# Fitting a nanobody to the strands of an AIR9-like A9 domain

A surface built largely of strands poses a mixed chemical problem: a binder must cover nonpolar side chains without stranding the polar groups between them. Here that surface belongs to an AIR9-like A9 domain-containing protein from Malpighiales, and the binder is a nanobody. All structures and binding outcomes are predicted, not measured.

Target: MCHAKSVVEDDPLPAIVGLQIIGTAKPGKEVCATGYCTNGTTSCKFAWLRGSDVSSMDYVEGADKASYEITEDDINMYLAVEVKPIDSRARQGQAERIFANDRRKINHQV

Starting nanobody: QVQLVESGGGLVQAGGSLRLSCAASGSISSFFIMGWYRQAPGKQRELVAAISFDGSAIYADSVKGRFTLSRDNAKNTVYLQMNSLKPEDTAVYYCNVGGSGQYWGQGTQVTVSS

Numbering is sequential along each chain, with no antibody scheme, and every replacement is in the binder. Initially, binder F32 lies across target A33 to Y36 and F46, while binder F53 rests on target C37, S43 and C44. Binder I58 covers target I22, E30 and C32.

## F32->M/I33->F/S52->D

Think of this mutant as a predicted downgrade from the start. It trades CDR1's broadly packed F32 for a flexible chain, enlarges I33 against target T34, and adds charge near target A66. No reliable pose emerges, and the blame cannot be divided.

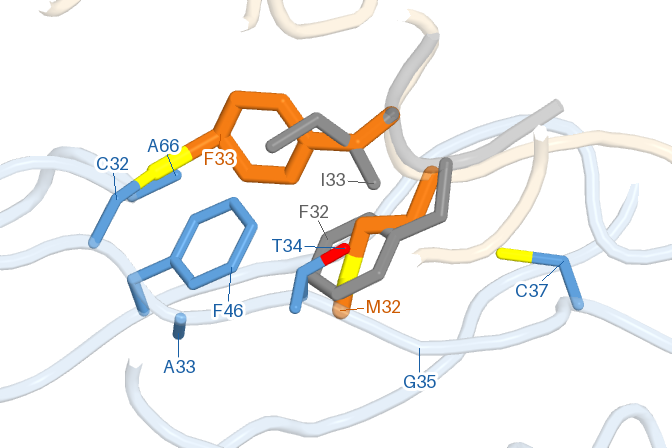
F32->M/I33->F near target T34, G35 and F46, with old side chains gray, new ones orange and target residues blue. The close-ups each come from a single predicted structure, whose polar contacts are dashed; the text goes by what most predictions agree on, which may be fewer bonds.

## G98->L

The predicted affinity with G98->L trails that of the start. This CDR3 glycine only grazes target T34, G35 and Y36. Leucine may be awkward to fit there, though the mutant yields no dependable pose to inspect.

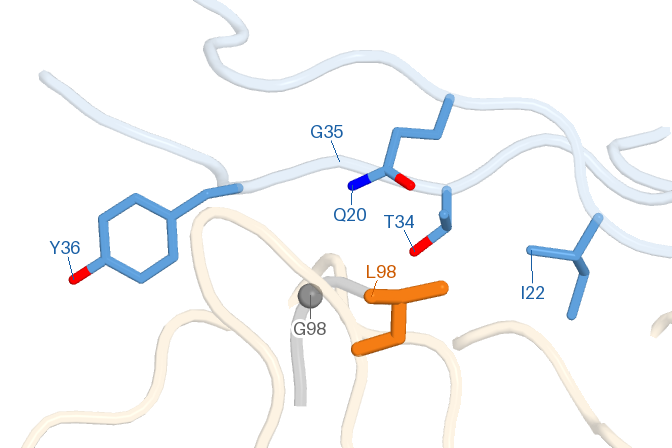
G98->L beside target T34, G35 and Y36.

## I33->L/S100->T

The model suggests that this pair leaves affinity about where it was. Binder L33 keeps target T34 and reaches I22, while binder T100 hydrogen-bonds to target Y36. The extra contacts bring no clear benefit, so the starting design stays.

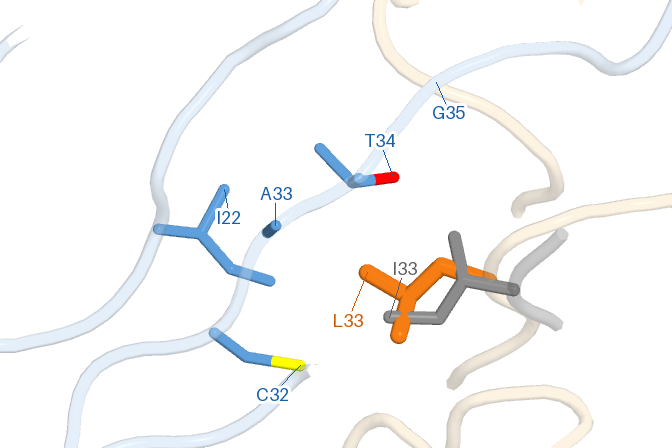
I33->L near target I22 and T34.

## F53->I

With F53->I, binding is predicted to be favoured, making this the best design so far. In CDR2, isoleucine only brushes target C37, S43 and C44, where the ring packed. However, binder F32 gains target V83, binder D54 packs on target F46, and binder K64 forms a salt bridge with target E30. Removing the ring plausibly lets its neighbours settle.

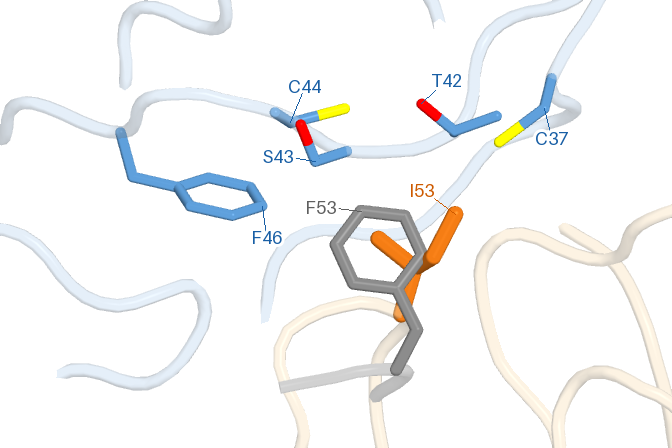
F53->I among target C37, S43, C44 and F46.

## I58->W

At a glance, I58->W seems to hurt predicted binding. Isoleucine fits against target I22, E30, V31 and C32, whereas the tryptophan mutant cannot be placed with confidence. The indole is probably too bulky.

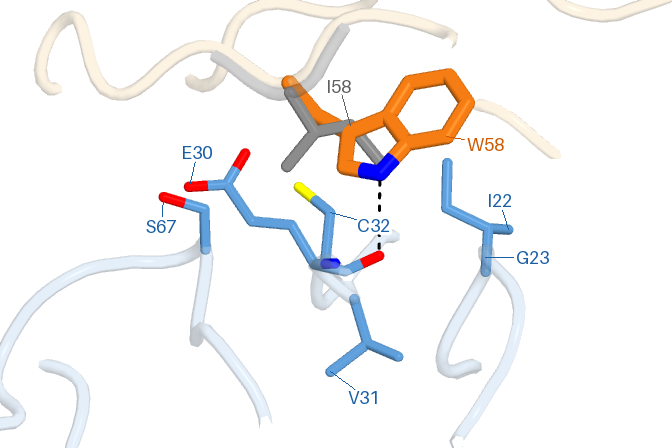
I58->W against target I22, E30, V31 and C32.

## F31->I/G98->N/G101->K

Consider this mutant a large predicted upgrade, with all three replacements carried forward. Where glycine barely reached, binder N98 packs on target Y36 and hydrogen-bonds to the G35 backbone. Binder position 31 makes no steady contact either way, and K101 just skims target Y36. Binder S30 and I53 also gain packing, on target C37 and F46 respectively. N98 is the tempting explanation, but this mutant does not isolate it.

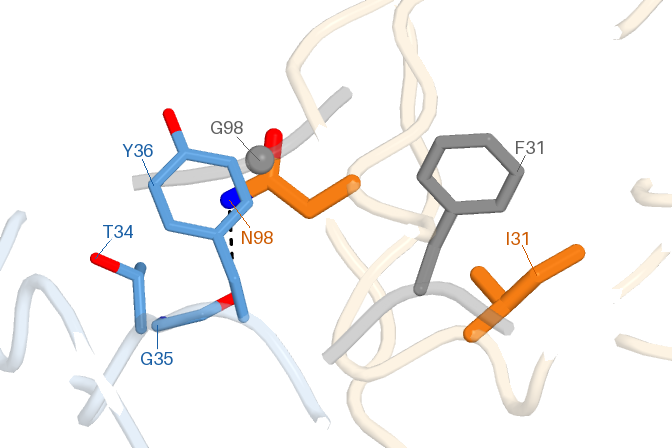
G98->N and F31->I, with target T34, G35 and Y36.

## N98->D

The computed affinity with N98->D falls far below that of the best design so far. Both the hydrogen bond to target G35 and the packing on Y36 disappear. Aspartate has nearly asparagine's shape, so the likely trouble is a charge that is costly to bury and cannot donate to a backbone carbonyl.

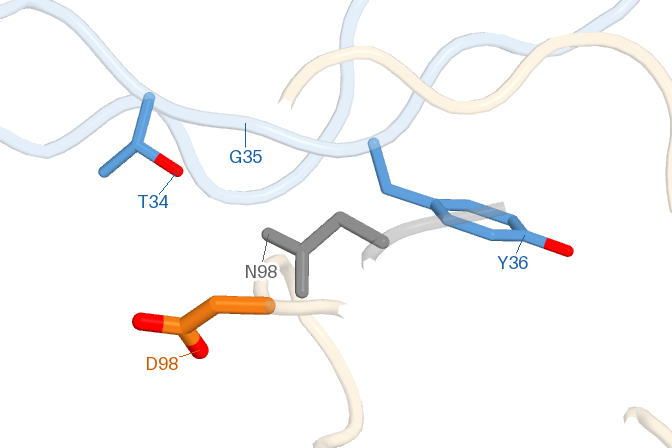
N98->D beside target G35 and Y36.

## F32->Y/I58->L/K101->P

Modelling puts this mutant's affinity far lower, with no credible pose. It adds a hydroxyl to a ring enclosed by target I16, C44, F46 and others, shifts the branching at binder position 58, and constrains the CDR3 backbone. Any of these could be responsible.

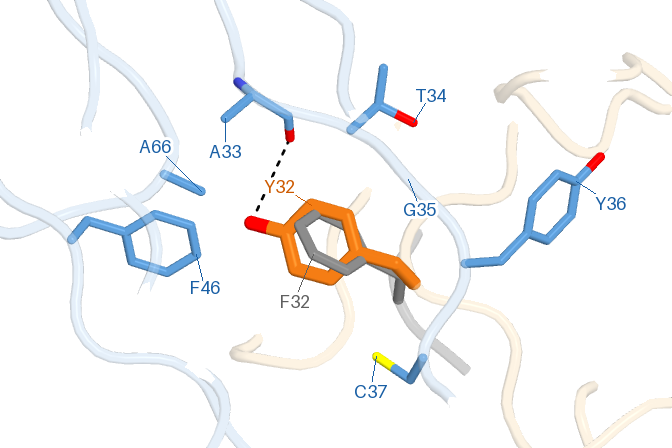
F32->Y among target A33, G35, C37 and F46.

## I53->V

Under I53->V, the interaction is expected to be strongly disfavoured. Isoleucine now packs on target C44 and F46, and removing a single carbon leaves the docking uncertain. Since phenylalanine also fared worse than isoleucine, the size window looks narrow.

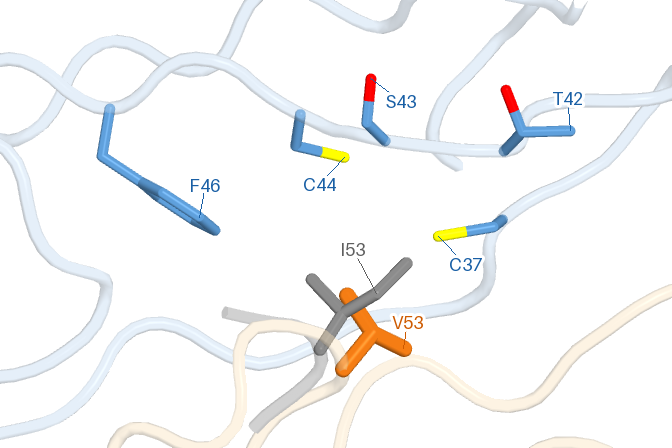
I53->V near target C44 and F46.

## I33->P/A57->V/N98->A

In brief, this trio seems to hurt predicted binding badly, and no convincing complex forms. Proline removes a backbone NH beside target T34, valine adds bulk near target E30 and S67, and alanine gives up the amide that bonded to target G35. Their effects cannot be separated.

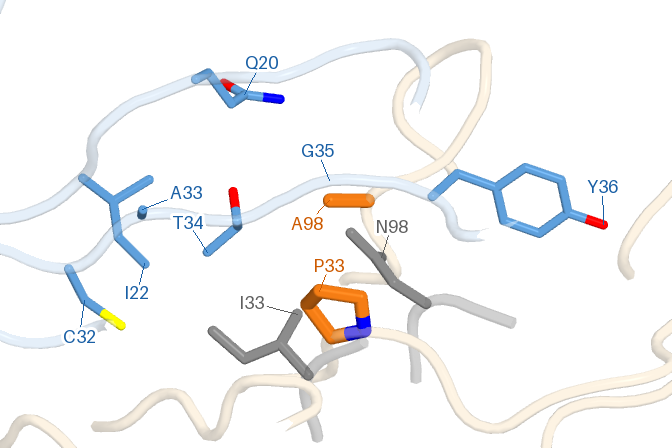
I33->P and N98->A along target A33 to Y36.

## N98->V

Think of N98->V as a predicted upgrade, and the best design so far. Valine keeps the packing on target Y36 but loses the G35 hydrogen bond, and binder I53 slips off target C44. That bond is therefore dispensable. A compact, uncharged side chain against the ring seems to matter more, which also fits the poor showing of aspartate and, on an earlier background, the larger leucine.

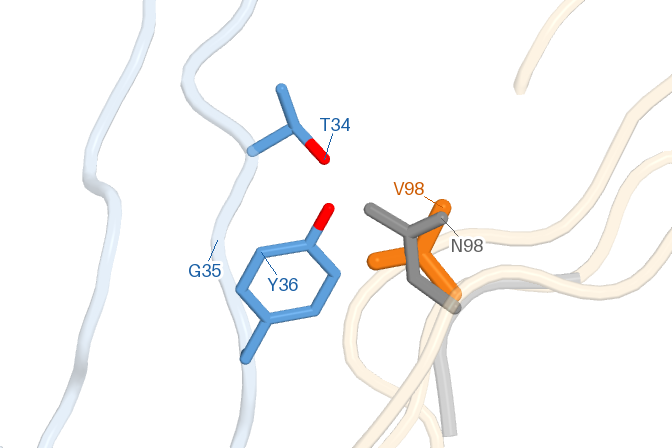
N98->V beside target G35 and Y36.

## I58->G

The expected affinity with I58->G drops far behind the best design so far, and the pose becomes unreliable. Glycine removes the side chain covering target I22 and E30 to C32, and may loosen the binder's own strand. Taken with tryptophan, this points to a need for intermediate size.

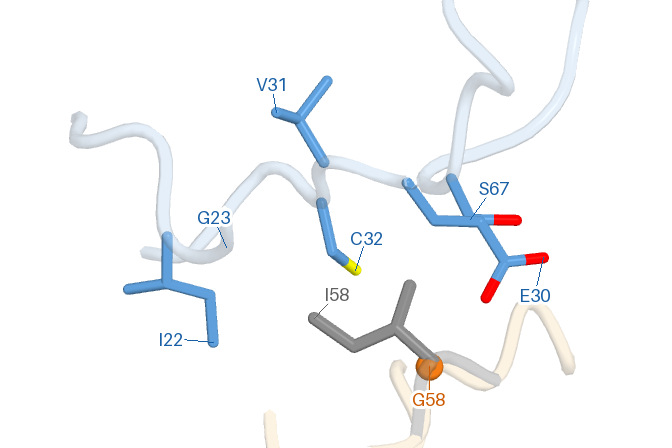
I58->G laid onto the earlier design's pose, by target I22, E30, V31 and C32.

## I33->N/I58->T

The model suggests that this pair raises affinity, and both replacements are kept. Binder N33 still packs on target T34 but adds hydrogen bonds to it and to the A33 backbone. Binder T58 gives up target I22, retains E30 to C32, and hydrogen-bonds to S67. Target S67 also gains a bond from the binder's A57 backbone while losing one from binder S56. Both new side chains appear to satisfy polar groups while keeping most of the packing, though neither can be credited alone.

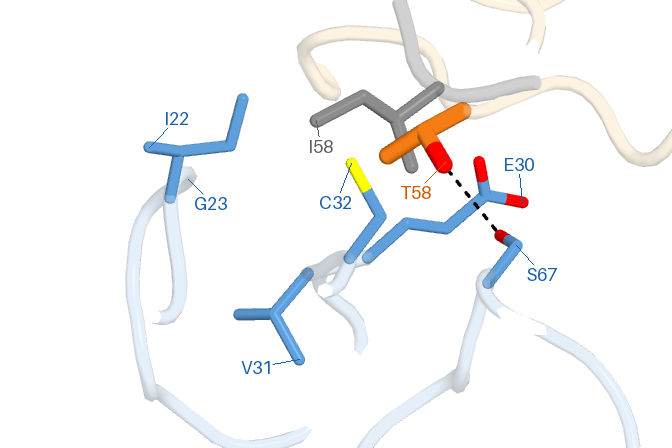
I58->T near target E30, C32 and S67.

## S30->T

With S30->T, binding is predicted to be disfavoured. Threonine preserves serine's packing on target C37 and its hydrogen bond to the T41 backbone, and adds packing on T41 and T42. These contacts do not explain the loss.

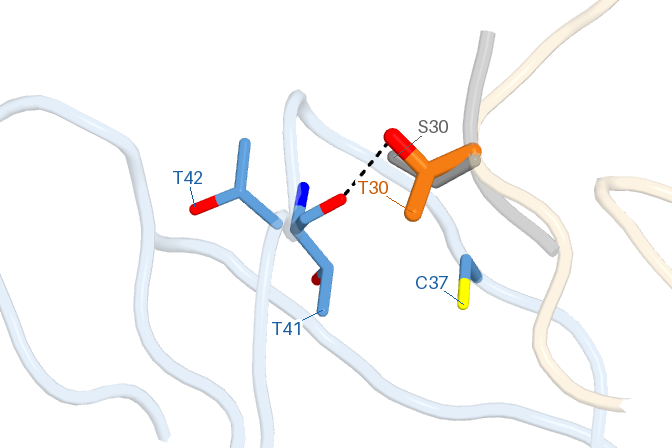
S30->T by target C37, T41 and T42.

## D54->F/Q102->N

On a quick reading, this pair seems very damaging to predicted binding, leaving no trustworthy pose. Binder D54 packs on target F46 and hydrogen-bonds to the A66 backbone, a bond that a phenyl ring cannot make. Binder Q102 only grazes target Y36, so D54->F is the likelier culprit, though it is not tested alone.

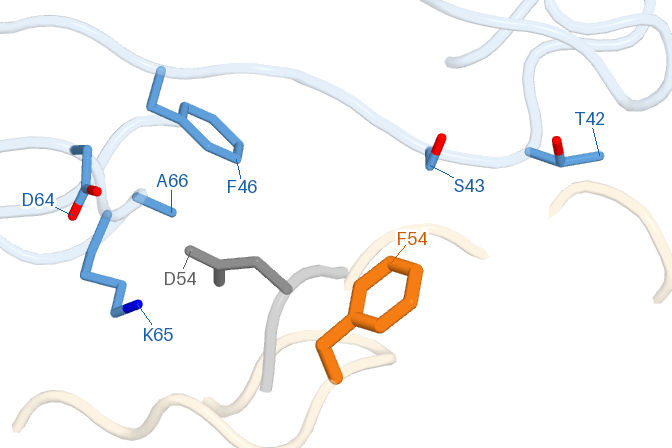
D54->F laid onto the earlier design's pose, near target F46, K65 and A66.

## K101->W

Regard K101->W as a large predicted downgrade. Lysine makes only glancing contact with target Y36, yet with tryptophan the complex is no longer well defined. So slight a contact cannot account for this, and CDR3 shape may be involved.

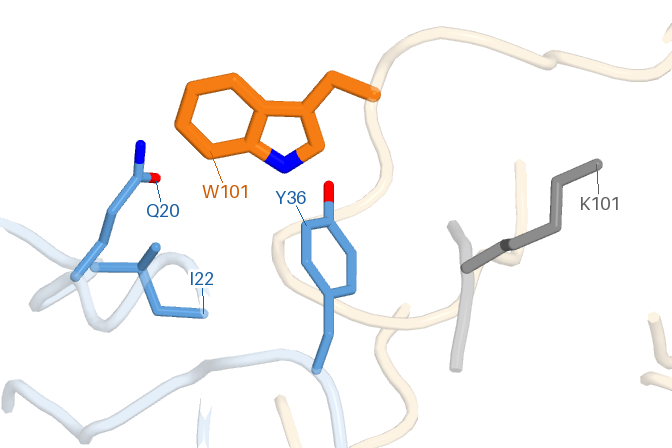
K101->W laid onto the earlier design's pose, with target Q20, I22 and Y36.

## G99->N

The predicted affinity with G99->N roughly equals that of the best design so far, so glycine stays. Either residue hydrogen-bonds to target C37 backbone to backbone, which presumably explains why the added side chain matters little.

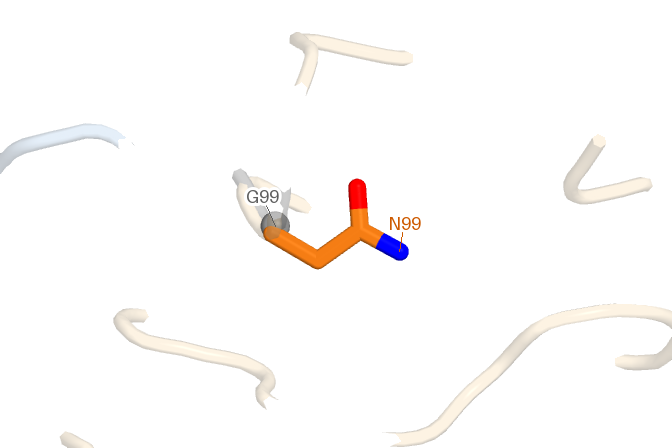
G99->N, with no target residue close enough to be drawn.

## What this target wants

The best design overall carries F31->I/I33->N/F53->I/I58->T/G98->V/G101->K. Its modelled interface is confident, and it is predicted to bind far better than the start.

Final nanobody: QVQLVESGGGLVQAGGSLRLSCAASGSISSIFNMGWYRQAPGKQRELVAAISIDGSATYADSVKGRFTLSRDNAKNTVYLQMNSLKPEDTAVYYCNVVGSKQYWGQGTQVTVSS

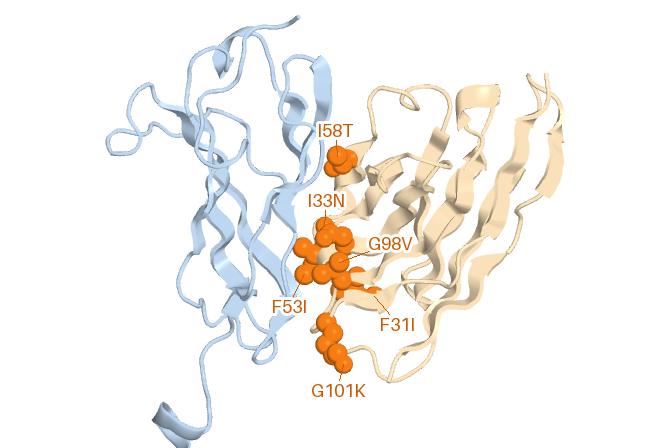
The final complex, with target pale blue, binder pale orange, and side chains that differ from the start as orange spheres.

The predictions favour a nonpolar centre, with binder F32 spread over target I16, A33 to G35, C37, F46 and V83. Beside it they favour isoleucine at binder position 53, against target C44 and F46, and a compact, uncharged residue at 98, preferably valine, against target Y36.

Around that centre, they favour small polar side chains that both pack and hydrogen-bond. Binder S30 meets the target's T41 backbone, binder D54 meets its A66 backbone, and the binder's N33 and T58, supported only as a pair, engage target T34 and S67. Framework charges complete the interface, with binder D61 facing target K29 and binder K64 facing target E30 and E69.

The predictions argue against aspartate or leucine at binder position 98, tryptophan at 58 or 101, glycine at 58, and phenylalanine or valine at 53. Even threonine at 30 fares worse despite touching more of the target, so close fit appears to count for more than added contact.